Interviewer: The target is a galectin, a sugar-binding protein, from Strongyloidea nematodes.

Its sequence is: MSNVQFSTEIYNPSNPIEVPVKGFTYGQRLRVVLKPTDKKDKKFHINLKNGDDIVVHFNPRLKDEALVFNSFYQGNWQYEERASVVFPFKKNEIYTIEFVATGQNSVTVHLNGMLLYEFKERQSGWSVSSIEVGGDVFIHSIHIG

The starting minibinder, of 78 residues, is: MREYESTKTGRIIFFGEPLSEEEAFALVGAIHQAEENGVSDEEAFAEYFSKSPEERAEIYEGLRKVAEEKGFRYVREV

Predicted complex (target, then binder):
């Protein structure tokens, strides 16, 4: 039984999809349920955005077996961070990915309930106005709390 | 997308194409029934779509009743 309640849930969305989010503060989470597909680029992304900026860019790259994180601020990509974990994604398997606002100026990323990475905020006072999902995935659902 | 909203809780659920209005409403019910039983919504969807149209018709009223008891109604297509 899950103790998490979501106020807005989207099933069978198009790809790519961008969904408005009414803020993202301590105690809130965003959940994406997806299945990586066997396509040419073999990468997908989940972006937590603030207008045209991307405050958290999560970009699993199946070809490189790399979990890449970045941000996009005022028209520029910043530096890449890579999680130091065994690459967990296999094509054609379903995964639940959650982003949790920690209240400590960071976002934790969870895969099937287990902590995957903690991404520290790069700009003070950041906020999230939307979540965008795209790339070589089948998107089952997006859940916004 | 088809938008459904609960007047009791304010929960909003959207369904992308190509689901019919009736199928989307039944799936609102299935999602809630799955939550009560500790089953993931992905498993509930797979189970629902594994059934024949005749079998789905047989369970439709039960699923619709669950969605209605949770206060859901169709709002609009987005």
């Amino acid at each position: 039984m899950s103790n998490v309640q979501f106020s807005t849930e989207i099933y069978n969305p198009s790809n790519p999809i961008e969904v408005p989010v009414k803020g993202f503060t301590y105690g809130q989470r965003l959940r994406v349920v997806l299945k990586p597909t066997d396509k040419k680029d073999k990468k997908f992304h989940i972006n937590l955005k603030n207008g045209d900026d991307i405050v958290v860019h999560f970009n699993p790259r199946l070809k490189d077996e790399a979990l890449v994180f970045n941000s996009f601020y005022q028209g520029n990509w910043q530096y890449e961070e890579r999680a130091s974990v065994v690459f967990p994604f296999k094509k054609n398997e379903i995964y639940t990915i959650e982003f949790v606002a920690t209240g400590q100026n960071s976002v934790t990323v969870h895969l099937n309930g287990m902590l995957l990475y903690e991404f520290k905020e790069r700009q003070s006072g950041w906020s999230v106005s939307s979540i965008e999902v795209g790339g070589d995935v089948f998107i089952h659902s997006i859940h916004i709390g | 997308m088809r938008e459904y909203e609960s007047t009791k809780t304010g929960r909003i659920i959207f369904f992308g194409e190509p689901l019919s209005e009736e199928e989307a409403f039944a799936l609102v019910g299935a999602i809630h029934q799955a939550e009560e039983n500790g089953v993931s919504d992905e498993e509930a969807f797979a189970e629902y779509f594994s059934k024949s149209p005749e079998e789905r018709a047989e369970i439709y009223e039960g699923l619709r009743k669950v969605a209605e008891e949770k206060g859901f109604r169709y709002v609009r297509e987005v």

Where does it sit?

Designer: Along the target strand from S7 to Y11, which pairs with the binder's second strand through backbone hydrogen bonds. The binder's helices cover target Y11, I94 and H140. All structures are computed, and each outcome reflects how a prediction rates the interface, not a measurement.

Interviewer: What happens with G16S and D41K together?

Designer: The design ranks lower, so the start remains the incumbent. Binder G16, in a loop, makes a backbone bond with target Y11. Binder D41, on helix 2, touches and hydrogen-bonds to Y11 but lies near the similarly negative target E9. Lysine might relieve that repulsion, yet the variant has no reliable placement, and neither swap can be blamed alone.

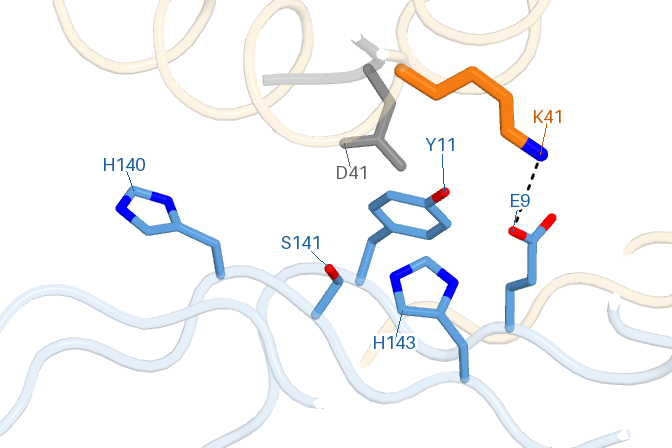
D41K near target E9, Y11 and H140, with the old side chain gray, the new one orange and target residues blue. These views use one predicted model apiece and draw its polar contacts as dashes; the discussion ignores those that don't recur across predictions.

Interviewer: And F14L, on strand 2?

Designer: The modelled interface improves greatly, making this the incumbent. Leucine keeps the backbone bonds to target E9 and Y11 and still rests against I10, giving up phenylalanine's contact with T8. It may fit more easily beside the paired strands, but the contacts don't explain so large a gain.

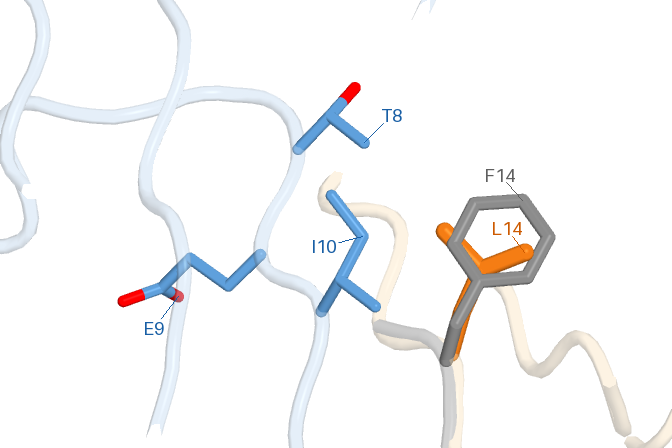
F14L beside target T8, E9 and I10.

Interviewer: What about I12Y, on the same strand?

Designer: It ranks far lower and is dropped. In the incumbent, isoleucine lies against target T8 while its backbone bonds to S7 and E9. The variant cannot be placed with confidence, so it is only an inference that a bulky ring disturbs this pairing.

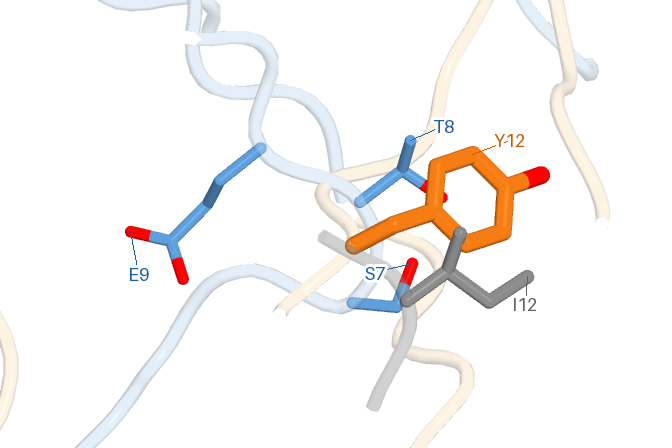
I12Y laid onto the earlier pose, with target S7, T8 and E9.

Interviewer: How does E42S fare, on helix 2?

Designer: It is computed to be strongly unfavorable, so glutamate stays. That side chain leans on target I94 and H140. Serine is probably too short to reach them, though there is no dependable pose to show it.

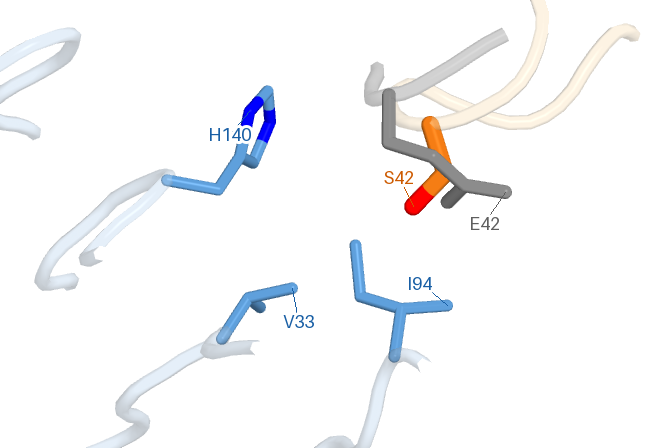
E42S overlaid on the earlier pose, near target V33, I94 and H140.

Interviewer: Back on strand 2, what does I13R do?

Designer: The modelled interface deteriorates sharply, and the incumbent stands. Binder I13 joins I31 and F45 in surrounding the ring of target Y11. Arginine would bring a charge into that largely nonpolar cluster, a plausible reason why no convincing docking emerges.

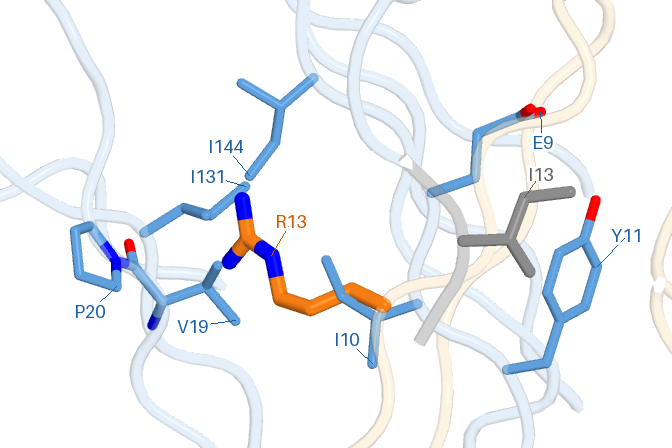
I13R superimposed on the earlier pose, with target E9, I10 and Y11.

Interviewer: And L19P, in the loop after that strand?

Designer: This design ranks higher and takes over. Neither residue touches the target consistently, but neighboring binder P18 gains a backbone hydrogen bond to target N12. Proline restricts the backbone, so it may hold the loop in a suitable shape.

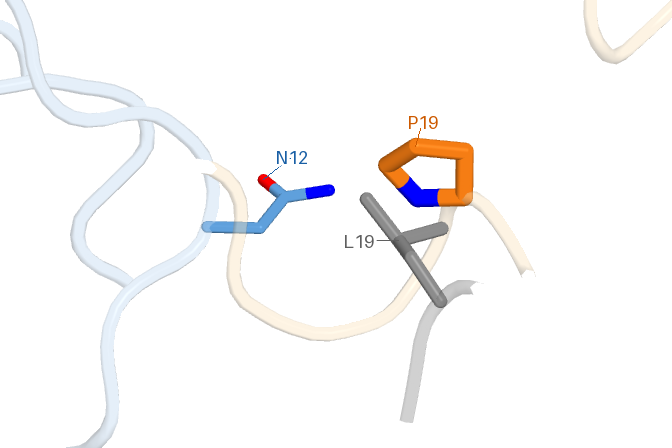
L19P shown with target N12.

Interviewer: What comes of E42Y?

Designer: The swap is computed to be favorable and is kept. Tyrosine contacts the same target I94 and H140, and binder E17 gains a backbone hydrogen bond to target N12. Taken with the serine result, this suggests that the patch rewards a side chain with reach and a broad packing surface.

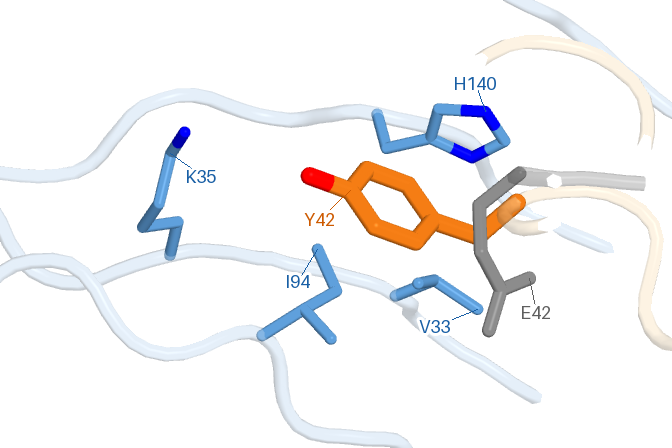
E42Y among target V33, K35, I94 and H140.

Interviewer: How about G16P, in the loop?

Designer: It ranks far lower, so glycine remains. Proline touches target I10 and P13, but the backbone bond to Y11 disappears, consistent with proline having no amide hydrogen to donate. Binder E17 and P18 also lose their bonds to target N12, and binder M1 leaves target I10.

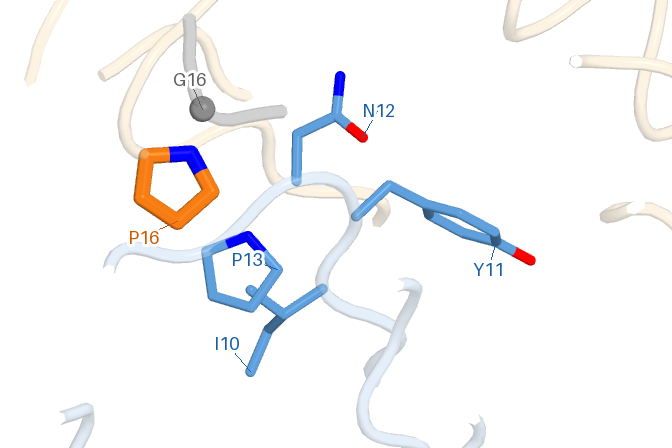
G16P beside target I10, Y11, N12 and P13.

Interviewer: What does I12L do?

Designer: The ranking is about unchanged, and the incumbent keeps isoleucine. Leucine preserves the backbone bonds to target S7 and E9 and the packing against T8. Either branched aliphatic side chain seems to serve where tyrosine does not.

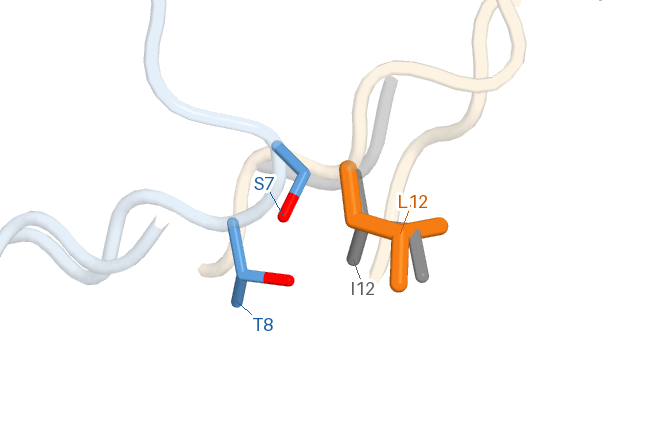
I12L next to target S7 and T8.

Interviewer: And L14F with F15Y, both on strand 2?

Designer: The modelled interface deteriorates greatly, and both are discarded. Position 14 keeps its contacts, while binder Y15 touches target N12 as well as Y11. However, the binder shifts, losing the bonds from its I12 to target S7 and its P18 to target N12. Undoing the earlier leucine swap may contribute, but this design doesn't separate the two effects.

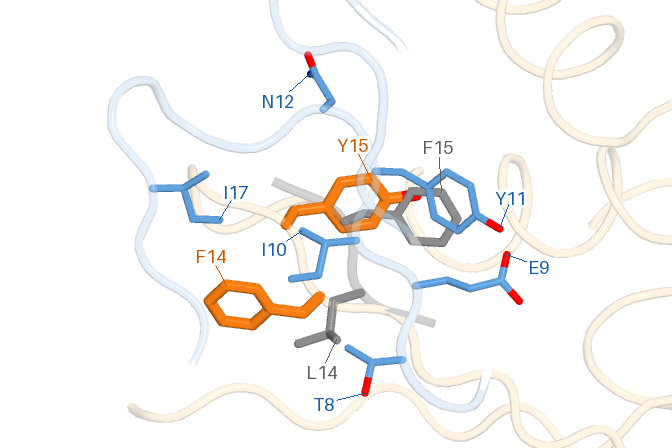
L14F and F15Y along target T8 through N12.

Interviewer: What about R11K, D41T and K70E together?

Designer: The design ranks higher, and all three carry forward. On strand 2, binder K11 keeps the salt bridge to target E9 and adds packing against it. Binder T41 removes a negative charge near E9 and hydrogen-bonds to target H140 in place of Y11. Position 70, on helix 3, has no lasting target contact either way.

Binder Y42 also gains hydrogen bonds to target K35 and H140. The loop's earlier bonds to target N12 give way to one between the backbones of binder E17 and N12, and binder M1 loses target I10. Less repulsion and better anchoring of helix 2 could explain the gain, but no single swap can take the credit.

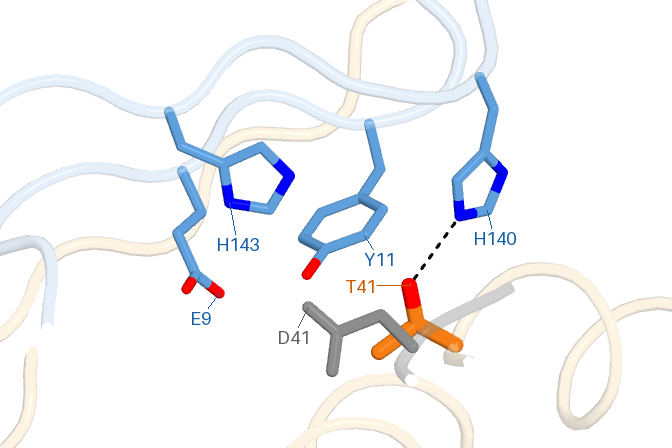
D41T near target E9, Y11 and H140.

Interviewer: How do L14N, G16V and E35L fare as a set?

Designer: They are computed to be highly unfavorable, and none is kept. Binder N14 and V16 retain the backbone pairing, with N14 still against target I10 and V16 now touching target P13. On helix 1, binder L35 removes a like charge near target E9 but only grazes it. These contacts don't account for the drop. Polar asparagine against I10, or valine straining a glycine position, might be responsible.

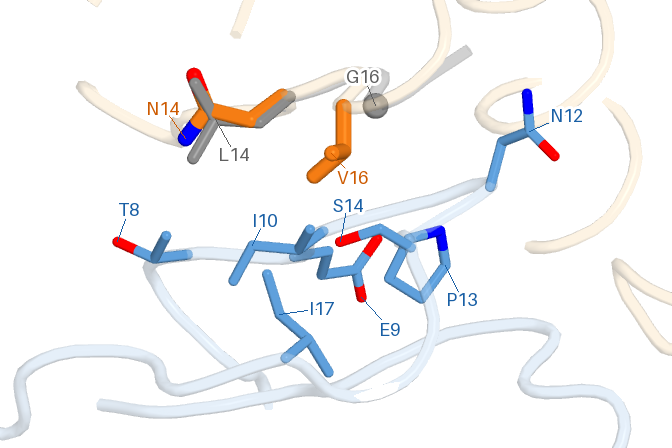
L14N and G16V with target E9, I10, N12 and P13.

Interviewer: And F15M with E58A?

Designer: The modelled interface improves, giving a new incumbent. Methionine merely brushes target Y11, where phenylalanine sat against it, and position 58 on helix 3 makes no regular contact before or after. Binder M1 now meets target I10 and P13, and binder P18 regains its bond to target N12 as binder E17 loses its own. The loop may settle differently, though either swap could be the cause.

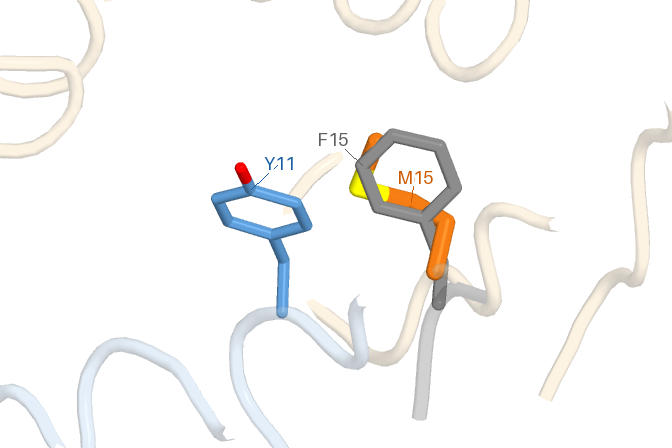
F15M beside target Y11.

Interviewer: What happens with E35Y?

Designer: It ranks about level, so glutamate stays. In the incumbent, binder E35 hydrogen-bonds to target Y11 while sitting near the negative E9. Tyrosine instead touches and hydrogen-bonds to E9. Relieving the repulsion may roughly offset losing the Y11 bond.

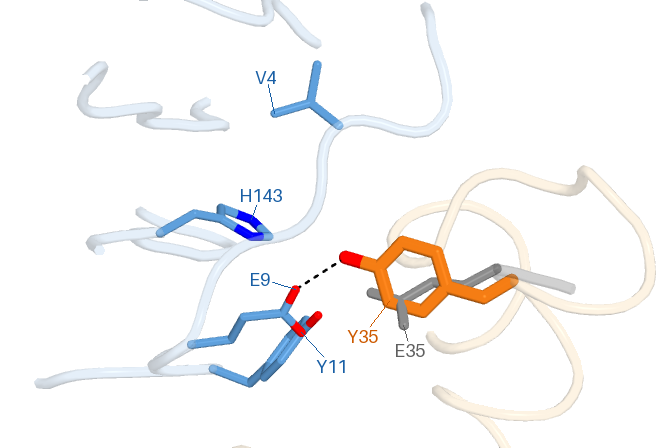
E35Y near target E9 and Y11.

Interviewer: And L14Y?

Designer: It is computed to be roughly neutral, and leucine is retained. Tyrosine keeps the backbone pairing and the contact with target I10, and it reaches target T8 as binder I12 lets go of it. A ring can evidently fit here, so size alone cannot explain the phenylalanine results.

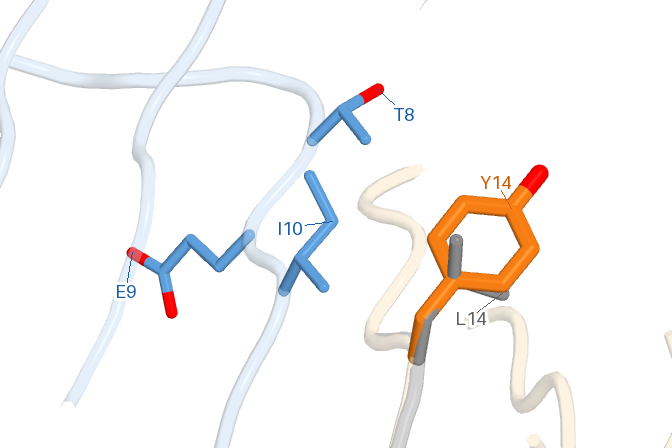
L14Y alongside target T8, E9 and I10.

Interviewer: What does F45M do, on helix 2?

Designer: The modelled interface holds about steady, leaving the incumbent in place. Methionine covers target Y11 and H140 as phenylalanine does, and binder M15 now rests against Y11. Nonpolar bulk appears sufficient here without a ring.

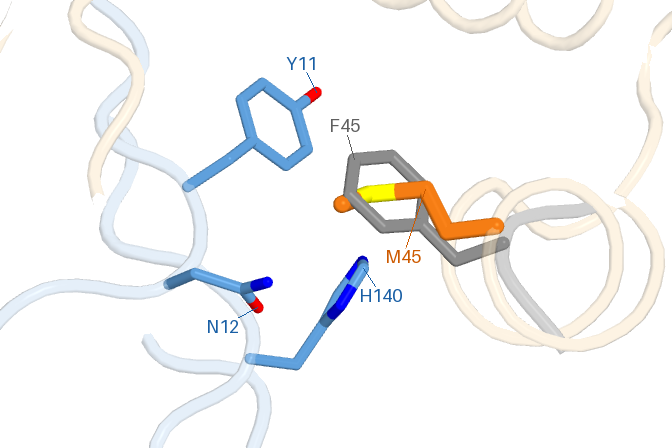
F45M with target Y11, N12 and H140.

Interviewer: Which design is best overall?

Designer: The one carrying R11K, F14L, F15M, L19P, D41T, E42Y, E58A and K70E. It ranks far higher than the start, and its interface is confidently predicted.

Its sequence is: MREYESTKTGKIILMGEPPSEEEAFALVGAIHQAEENGVSTYEAFAEYFSKSPEERAAIYEGLRKVAEEEGFRYVREV

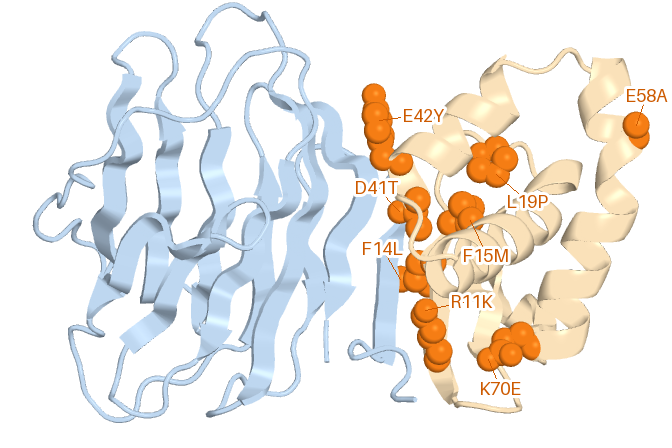
The final complex, with the target pale blue, the binder pale orange and side chains that differ from the start as orange spheres.

Interviewer: So what does this target want from a binder?

Designer: The predictions favor backbone pairing from binder positions 12, 14 and 16 to target S7, E9 and Y11. That goes with isoleucine or leucine at 12, leucine or tyrosine at 14, glycine at 16 and proline at 19 in the loop beyond. They favor nonpolar side chains at binder 13, 31 and 45 around target Y11, a positive charge at 11 facing target E9, and tyrosine at 42 over target I94 and H140. Threonine at 41 and methionine at 15 have support only in combination with other swaps.

They argue against tyrosine at 12, arginine at 13, a side chain as short as serine at 42, and proline at 16, where every design lacking glycine ranks lower.